Predicted effects of mutations in an antibody Fv against a nucleotide pyrophosphohydrolase

The starting design was an antibody Fv that sat across helices and a loop of a nucleotide pyrophosphohydrolase from unclassified Candidatus Saccharibacteria, held mainly by its heavy chain (HC) with support from its light chain (LC). All structures and binding effects described here were computed rather than measured.

Target sequence: MSDVTDLQKRAMLLRERYNEINDRNGYARWNGQDYTSGLVGDVGDLIKIVMAKENKRSGSDIDDKLRHELGDILWSLFVIAETYNINLEQAFYQTMQELEQRLAA

Starting design: VH: QVQLVESGGGLVKPGGSLRLSCAASGFKIRKAPSSWVRQAPGKGLEWVGRINPQPAGSTTDYAAPVKGRFTFSRDDSKNTLYLQMSSLKTEDTALYYCTTPVASPDYYGDDEIYWGQGTLVTVSS VL: DIQMTQSPSSLSASVGDRVTITCRASQSIGSYLNWYQQKPGKAPKFLIYAASKLAGGVPSRFRGSGSGTDFTLTISSLQPEDFATYYCQQLYSRLRTFGQGTKVEIK

Predicted structure:
């Protein structure tokens, strides 16, 4: 199993933890639209962190927030991909191959 | 570490307004459902309402005694919940808690329902 | 709204006693019931979820049981740190409600 495919599989273990928390607290499990909406929020957080880093000196707190936010975004992409039966590594390679062919033409 | 800290309580006259804050750390408040619970002095716990996470639409639910007078909101850039109270009555006098279920950041750790220490609202002539 | 009625309102007990607290819902709530412990001057502490499952770090002397409308919290051997007020909460309805509380006092 490749590193990326392994990470996508691991992301689903955490999603199951969130499903269990929602179940026991009487909340609906999140669907693909909810995860996609959450990704938009994650990107919003990322923009603010990047603006703070560009406008202020970096520090361990801002750098830690940036690392964490990029991790959250990647996790959200893996969850969305899995929800719709997309292997994200394969999708990335296929997309790159198509773009590279167009540029070589 | 997960922590919730309420603030903004104080003394206010009936009919007045007050805004409470709940500052979260150690997790993203945007992604968690959060509730407000109050406790009148010497009395039991009373659920006030909830704000759902942003991925689920940030919808709100209010207990009947406060519906139309209380408004929940969230400022995700400050990782903070707000409770705007208006048309306050003496029966709103209570210690106000925010509370949130949070998944453990450790893969093998235990999940928990976190509570702040509360902020006191006194509504008195 | 779903009303939650706890019994008794208070009780006195000694260290080592078996303590039983009941909680009754005005309609069936399945197993959507939490228990909380609250000591004076402190925020409530999450104790039991899904009627019977212990929260992390909760001693095994605590036991929850029941489903539908009738629920029980049992402390098999009361310890000094267990003197507190206990609340049930239903999570079946979108509008959550607590029981009125049961105060467990030292005899």
């Amino acid at each position: 199993m490749s590193d990326v495919t392994d990470l996508q599989k691991r992301a689903m273990l955490l999603r199951e933890r969130y499903n269990e928390i929602n179940d026991r607290n009487g909340y609906a499990r999140w669907n693909g639209q909810d995860y996609t909406s959450g990704l938009v929020g994650d990107v919003g957080d990322l923009i603010k962190i990047v603006m703070a880093k560009e406008n202020k000196r970096s520090g361990s707190d801002i750098d830690d927030k940036l690392r964490h936010e990029l991790g959250d975004i990647l996790w959200s992409l893996f969850v969305i991909a899995e929800t719709y039966n997309i292997n994200l590594e394969q999708a990335f390679y296929q997309t790159m191959q198509e773009l590279e062919q167009r540029l070589a033409a | 570490q997960v922590q919730l800290v309420e603030s903004g309580g104080g003394l206010v006259k009936p009919g007045g307004s007050l805004r409470l804050s709940c500052a979260a750390s150690g997790f993203k408040i945007r992604k968690a459902p959060s509730s407000w619970v109050r406790q009148a002095p010497g009395k039991g716990l009373e659920w006030v309402g909830r704000i759902n996470p942003q991925p689920a639409g940030s919808t709100t639910d209010y207990a009947a005694p406060v519906k139309g007078r209380f408004t929940f909101s969230r400022d995700d850039s400050k990782n903070t919940l707000y409770l705007q109270m208006s048309s306050l009555k003496t029966e709103d006098t209570a210690l106000y808690y925010c509370t949130t279920p949070v998944a453990s950041p450790d893969y093998y750790g235990d999940d928990e329902i976190y509570w702040g220490q509360g902020t006191l609202v006194t509504v008195s002539s | 709204d779903i009303q939650m009625t706890q019994s008794p309102s208070s009780l006195s007990a000694s260290v080592g006693d078996r303590v039983t607290i009941t909680c009754r819902a005005s309609q069936s709530i399945g197993s959507y019931l939490n228990w909380y412990q609250q000591k004076p001057g402190k925020a409530p502490k999450f104790l039991i979820y899904a009627a019977s499952k212990l929260a992390g770090g909760v001693p095994s002397r605590f036991r929850g049981s029941g489903s539908g409308t009738d629920f029980t919290l049992t402390i098999s051997s009361l310890q000094p740190e267990d003197f507190a007020t206990y609340y049930c909460q239903q999570l079946y309805s979108r509008l959550r409600t607590f029981g009125q509380g049961t105060k467990v006092e030292i005899k």

Numbering is sequential along each chain, and residues without an HC or LC prefix belong to the target. In CDR-H1, HC Lys28, HC Arg30 and HC Lys31 formed salt bridges within an acidic patch comprising Asp42, Asp45, Glu69 and Asp72. CDR-H2 lay against Tyr27, Trp30 and Ser37, CDR-H3 reached Arg17, Ile21 and Arg24, and the LC touched Arg24, Asn25 and Gly26. Each trial mutated the best design so far, termed the template, and was compared with it.

The first trial, HC Pro33Met/HC Gln54Thr/LC Tyr32His, was predicted to be a heavy loss for binding. The original residues had rested on Tyr27, hydrogen-bonded to Ser37 and touched Gly26, respectively. The variant could not be placed reliably, so no individual mutation could be blamed.

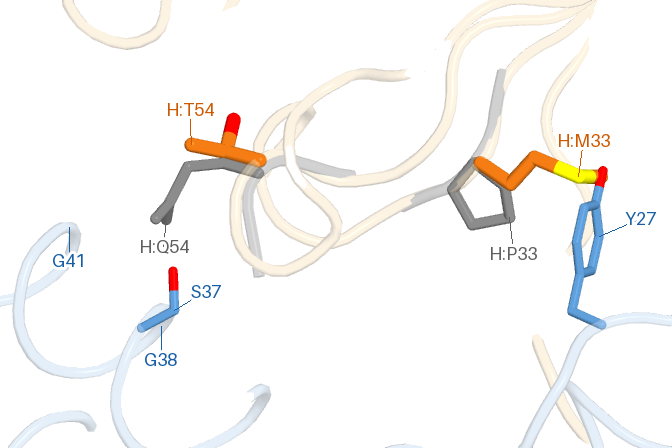
HC Gln54Thr and HC Pro33Met overlaid on the template pose near Tyr27 and Ser37, with old side chains gray, new ones orange and target residues blue. Each close-up shows one of several predicted models, with close polar atoms joined by dashes; the description keeps to bonds found in a majority of the models.

The main predicted effect of HC Pro53Leu/HC Gly109Trp/LC Tyr49Glu was a much weaker interaction, with no dependable pose. HC Pro53 had lain against Trp30, the HC Gly109 backbone had bonded to Arg17, and framework LC Tyr49 had contacted Arg24. Replacing proline and glycine may have distorted their loops.

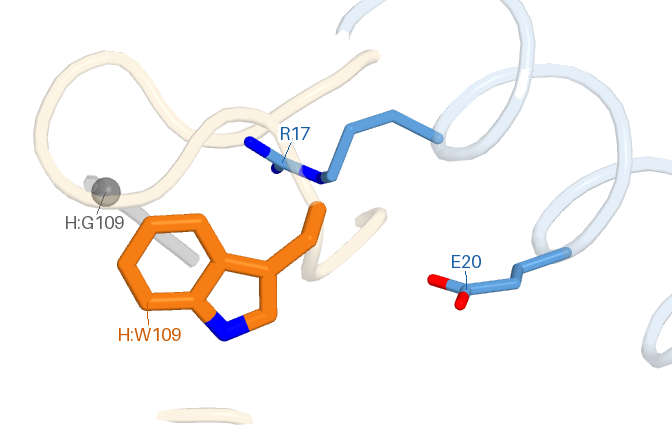
HC Gly109Trp overlaid on the template pose beside Arg17 and Glu20.

Carrying HC Ala56Lys/HC Gly109Asp/HC Asp111Glu, the Fv was predicted to bind more strongly and became the new template. In CDR-H2, alanine had only grazed Asp34, whereas lysine formed a salt bridge with it and a hydrogen bond to the Arg29 backbone. Both mutated CDR-H3 positions lost steady contact, but HC Glu112 took over the salt bridge to Arg24. The added charge pairing at Asp34 plausibly helped, although it was not tested alone.

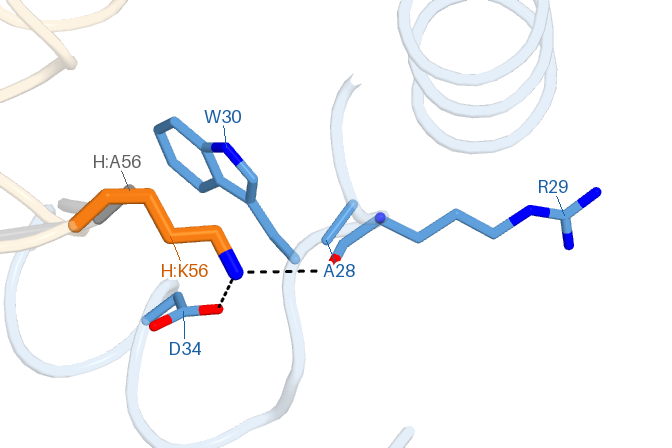
HC Ala56Lys with Ala28, Arg29, Trp30 and Asp34.

Variant HC Arg50Ile/HC Pro55Ala/LC Arg96Tyr was classed as lowering predicted affinity. Isoleucine still met Tyr27, but alanine lost the proline's contact with Gly38, and tyrosine exchanged hydrogen bonds to the Asn25 and Gly26 backbone for packing against Tyr27. This may have left the target loop less well anchored.

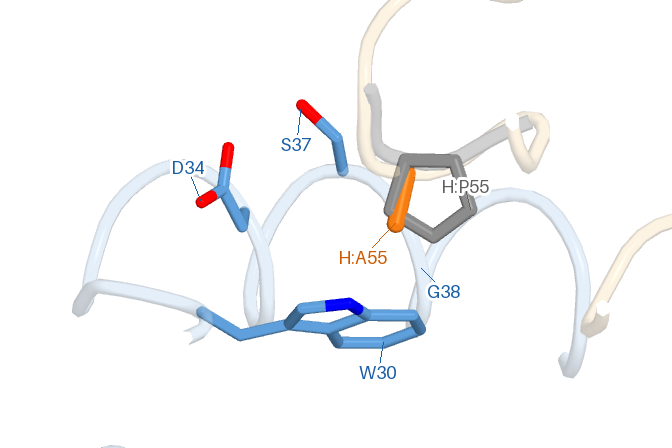
HC Pro55Ala with Trp30, Asp34, Ser37 and Gly38.

Introducing HC Asn52Leu/LC Tyr32Arg/LC Arg96Gln gave a stronger predicted binder, which was carried forward as the template. Leucine settled against Tyr27, which asparagine had hardly reached, offering a nonpolar partner for the ring. Glutamine kept the hydrogen bond to the Asn25 backbone but not to Gly26, and LC position 32 made no lasting contact before or after. Better packing on Tyr27 was a plausible, though unisolated, contributor.

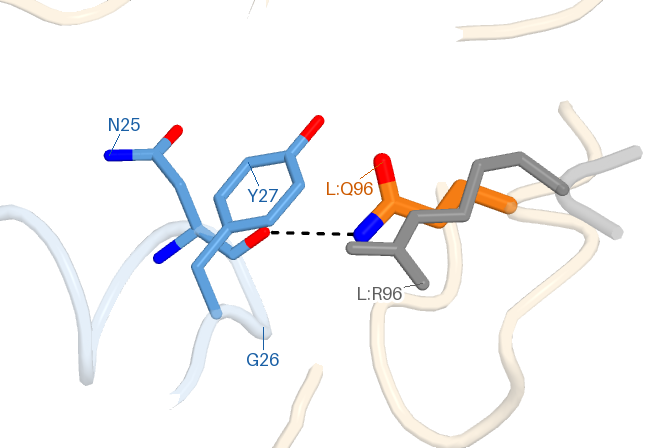
LC Arg96Gln with Asn25, Gly26 and Tyr27.

HC Lys28Arg/HC Val102Ile/LC Asn34Tyr was judged a loss for predicted binding. Lysine had bridged Asp42, Asp45, Glu69 and Asp72, but arginine retained only Asp45, suggesting that its broader head fitted the patch poorly despite its charge. HC position 102 remained marginal, and new hydrogen bonds from LC Tyr34 to Arg24 and Asn25 apparently did not compensate.

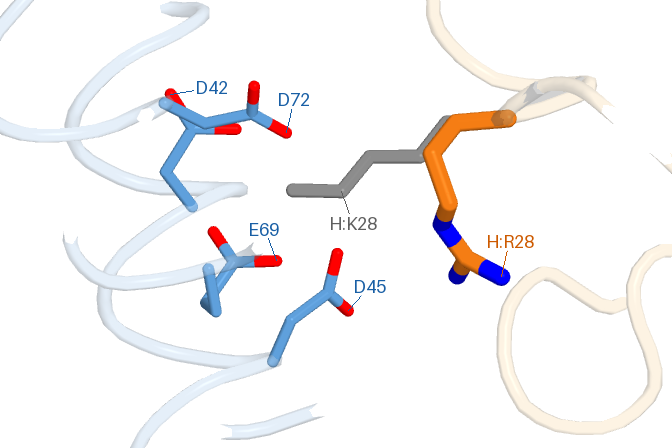
HC Lys28Arg with Asp42, Asp45, Glu69 and Asp72.

HC Lys28Glu/HC Pro101Ala/HC Ala103Ile weakened the modelled interaction. Glutamate put a negative charge among the carboxylates that lysine had bridged, probably turning attraction into repulsion. In CDR-H3, HC Ala101 lost the proline's contact with Tyr27, while HC Ile103 gained one with Ile21.

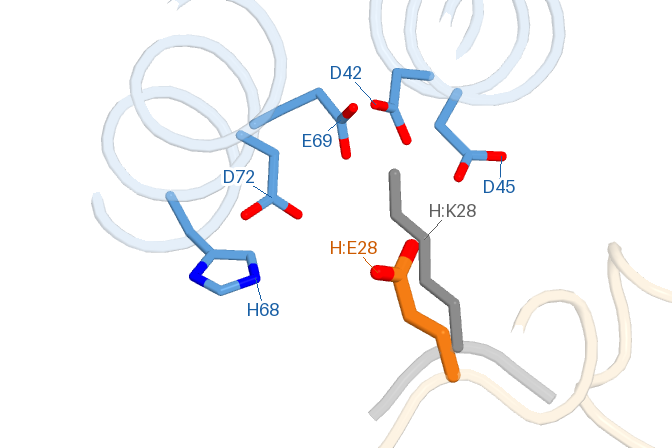
HC Lys28Glu with Asp42, Asp45, Glu69 and Asp72.

With HC Leu52Phe/HC Pro55Ser/LC Leu91Glu, the predicted interaction was far weaker than the template's, and no credible pose emerged. The replaced side chains had lain against Tyr27, against Trp30 and Asp34, and against Asn25, respectively. A larger ring and more polar residues may have suited these packing sites poorly.

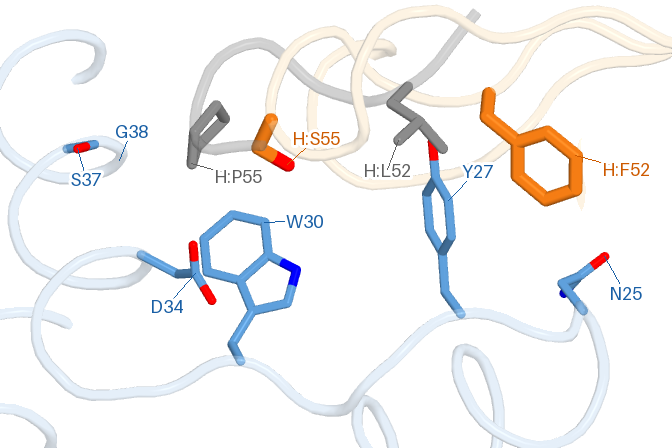
HC Pro55Ser and HC Leu52Phe with Asn25, Tyr27, Trp30 and Asp34.

Variant HC Lys31Tyr/HC Pro33Leu/LC Tyr49Asp sharply lowered computed affinity and left the binding mode uncertain. It removed the lysine that paired with Asp42 and touched Trp30, the proline at Tyr27, and the tyrosine that by then both contacted and hydrogen-bonded to Arg24. Their separate contributions could not be resolved.

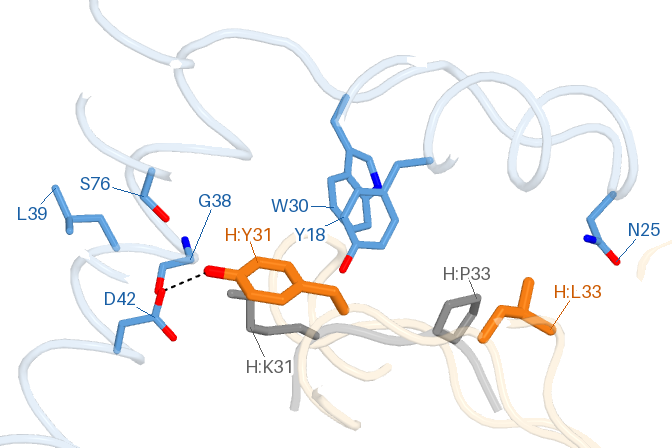
HC Lys31Tyr and HC Pro33Leu with Asn25, Trp30 and Asp42.

Substituting HC Pro33Val/HC Ala103Tyr/LC Tyr49Asp produced a much weaker predicted binder, again without a trustworthy pose. HC Ala103 had sat against Arg17 and Tyr18, where tyrosine may have been too large. The mutations at HC Pro33 and LC Tyr49 recurred together from the previous trial, so either could also have been responsible.

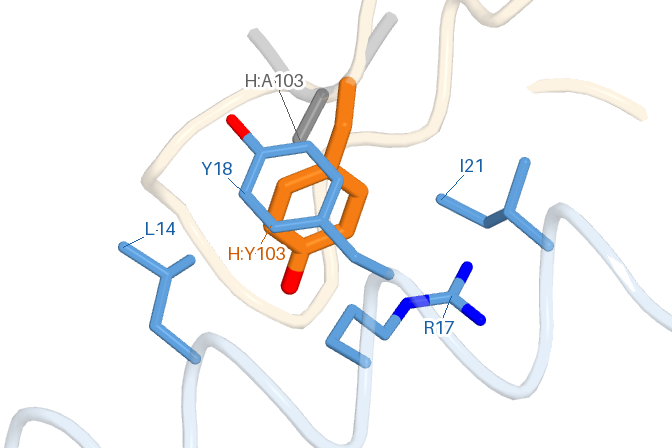
HC Ala103Tyr with Leu14, Arg17, Tyr18 and Ile21.

HC Arg30Tyr/HC Arg50Phe/HC Pro55Ser amounted to a severe loss in predicted binding. HC Arg30 had bridged Asp42 and Asp45 and hydrogen-bonded to the backbone of Gly38 and Gly41, a role that neutral tyrosine could hardly fill. The residues facing Tyr27 and Trp30 changed too, and the complex was too uncertain to separate these effects.

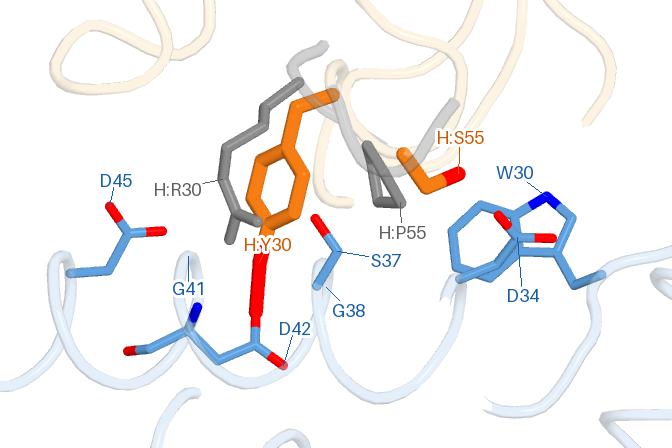
HC Arg30Tyr and HC Pro55Ser with Trp30, Gly38, Asp42 and Asp45.

The computed effect of HC Lys28His/HC Glu111Ile/LC Leu91Asn was a greatly weakened interaction. Histidine, shorter and mostly uncharged, made none of the lysine's salt bridges and only brushed His68, Glu69 and Asp72. That loss probably outweighed the isoleucine's new packing against Ile21 and Arg24 and the asparagine's hydrogen bond to the Arg24 backbone.

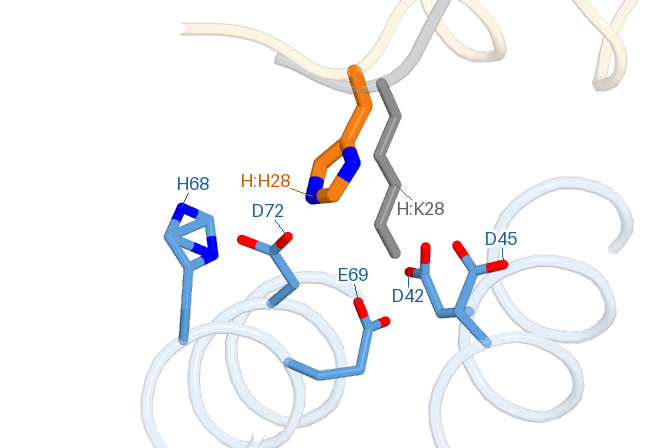
HC Lys28His with Asp42, Asp45, His68, Glu69 and Asp72.

Bearing HC Arg30Phe/LC Tyr49Asn/LC Leu91Ile, the Fv was expected to bind far less well than the template and had no well-defined pose. Phenylalanine offered no charge for Asp42 and Asp45, while the LC mutations altered residues that had met Arg24 and Asn25. Both ends of the interface may therefore have suffered.

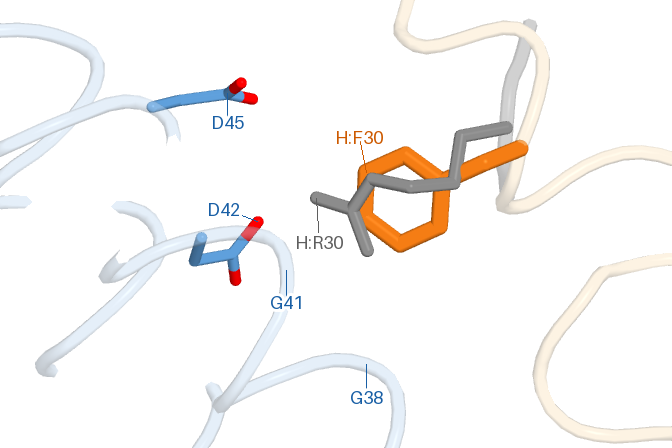
HC Arg30Phe with Gly38, Gly41, Asp42 and Asp45.

Variant HC Gln54Lys/HC Glu112Phe/LC Leu91Val was rated as strongly reducing predicted affinity, and its placement remained unresolved. HC Gln54 had hydrogen-bonded to Ser37, LC Leu91 had touched Asn25, and HC Glu112 had lain along Ile21 while pairing with Arg24. Phenylalanine could not preserve that charge pair, which possibly contributed.

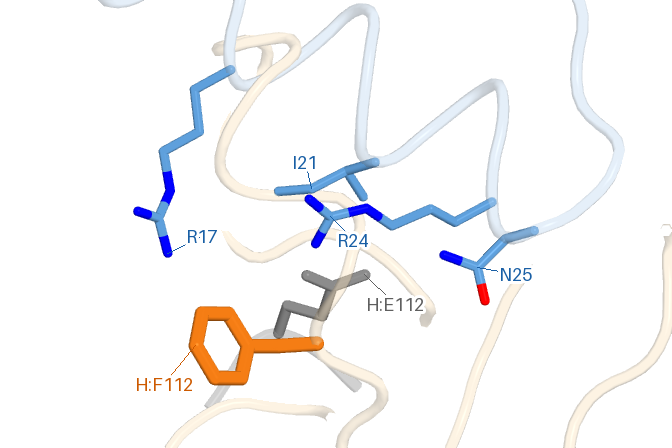
HC Glu112Phe overlaid on the template pose near Ile21 and Arg24.

Introducing HC Pro33Tyr/HC Arg50Gln/HC Ile113Phe yielded a weaker predicted binder. Tyrosine kept the Tyr27 contact and added a hydrogen bond to Trp30, and phenylalanine still met Asn25. However, HC Gln50 scarcely reached Tyr27, HC Leu52 lost it, and HC Lys56 no longer bonded to Arg29, suggesting that CDR-H2 had loosened its hold.

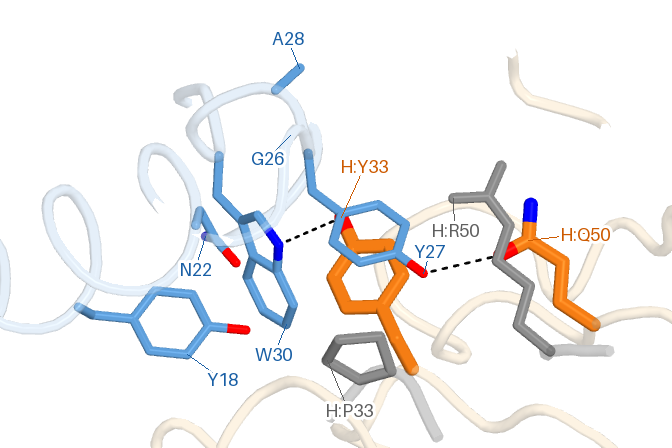
HC Pro33Tyr and HC Arg50Gln with Tyr27, Ala28 and Trp30.

HC Arg30Pro/HC Glu111Gln/HC Glu112Gln was a major setback for predicted binding and gave no convincing pose. HC Glu111 had been peripheral, but the other mutations removed the charges paired with Asp42, Asp45 and Arg24. Losing attraction to both the acidic and the basic region was a plausible cause.

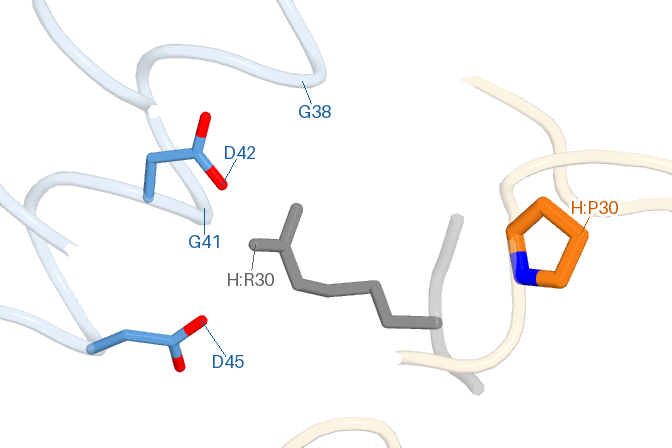
HC Arg30Pro overlaid on the template pose near Gly38, Gly41, Asp42 and Asp45.

HC Arg50Met/HC Pro101Tyr/LC Tyr49Phe greatly weakened the modelled interaction. All the new residues kept their predecessors' packing partners among Arg24, Asn25 and Tyr27. Phenylalanine lacked the hydroxyl to bond with Arg24, and HC Ala103 and HC Ile113 lost Arg17 and Asn25, respectively, but these modest changes did not fully explain so large a decline.

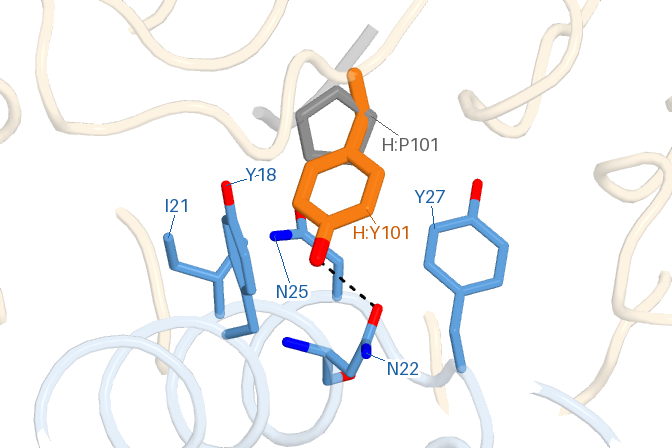
HC Pro101Tyr with Tyr18, Ile21, Asn25 and Tyr27.

With HC Arg30Thr/HC Ile113Leu/LC Asn34Glu, the predicted interaction was weaker than the template's. The short, neutral threonine kept none of the arginine's contacts, probably the main cost. Leucine drew back from Asn25, LC position 34 remained marginal, and a new salt bridge between HC Glu112 and Arg17 did not offset the losses.

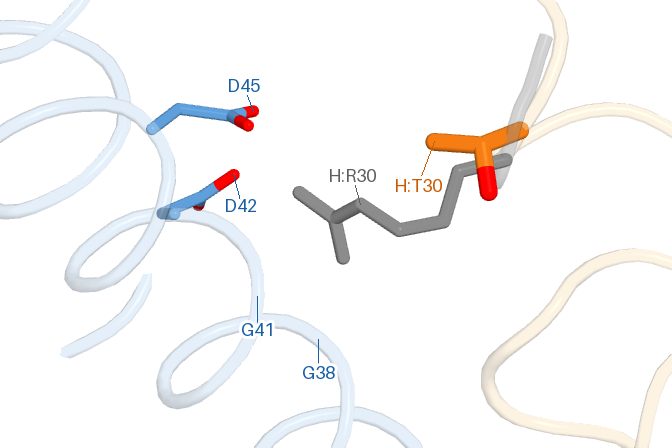
HC Arg30Thr with Gly38, Gly41, Asp42 and Asp45.

The best design overall came from the fifth trial and carried HC Asn52Leu/HC Ala56Lys/HC Gly109Asp/HC Asp111Glu/LC Tyr32Arg/LC Arg96Gln. It was predicted to bind far better than the starting design, although its interface was modelled with only moderate confidence.

Final design: VH: QVQLVESGGGLVKPGGSLRLSCAASGFKIRKAPSSWVRQAPGKGLEWVGRILPQPKGSTTDYAAPVKGRFTFSRDDSKNTLYLQMSSLKTEDTALYYCTTPVASPDYYDDEEIYWGQGTLVTVSS VL: DIQMTQSPSSLSASVGDRVTITCRASQSIGSRLNWYQQKPGKAPKFLIYAASKLAGGVPSRFRGSGSGTDFTLTISSLQPEDFATYYCQQLYSRLQTFGQGTKVEIK

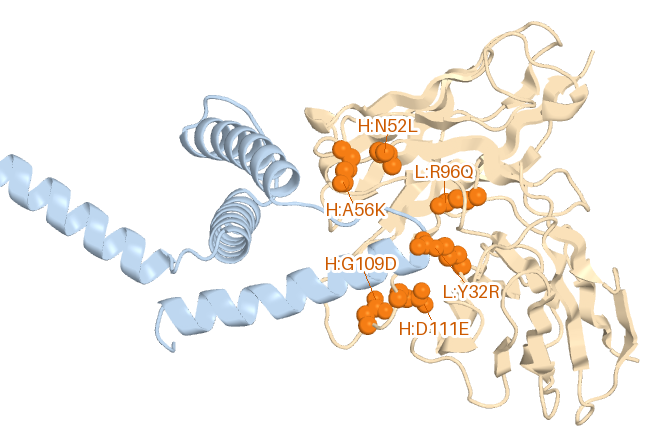
The final complex, with the target pale blue, the binder pale orange and side chains differing from the start as orange spheres.

Although no mutation was tested alone, the predictions favored long, positively charged side chains facing the target's acidic residues: lysine specifically at HC position 28, HC Arg30 and HC Lys31 near Asp42, and HC Lys56 at Asp34. Around Tyr27 and Trp30 they favored close packing by HC Arg50, HC Leu52 and the prolines at HC positions 33, 53, 55 and 101, with HC Gln54 bonding to Ser37. Arg24 was best met by acidic HC Glu112 and the hydroxyl-bearing ring of LC Tyr49, and Asn25 by nonpolar HC Ile113 and LC Leu91 with a hydrogen bond from LC Gln96. They disfavored neutralizing or reversing the CDR-H1 charges, replacing the interface prolines, and adding bulky aromatic residues at existing contacts, even where these made new contacts of their own.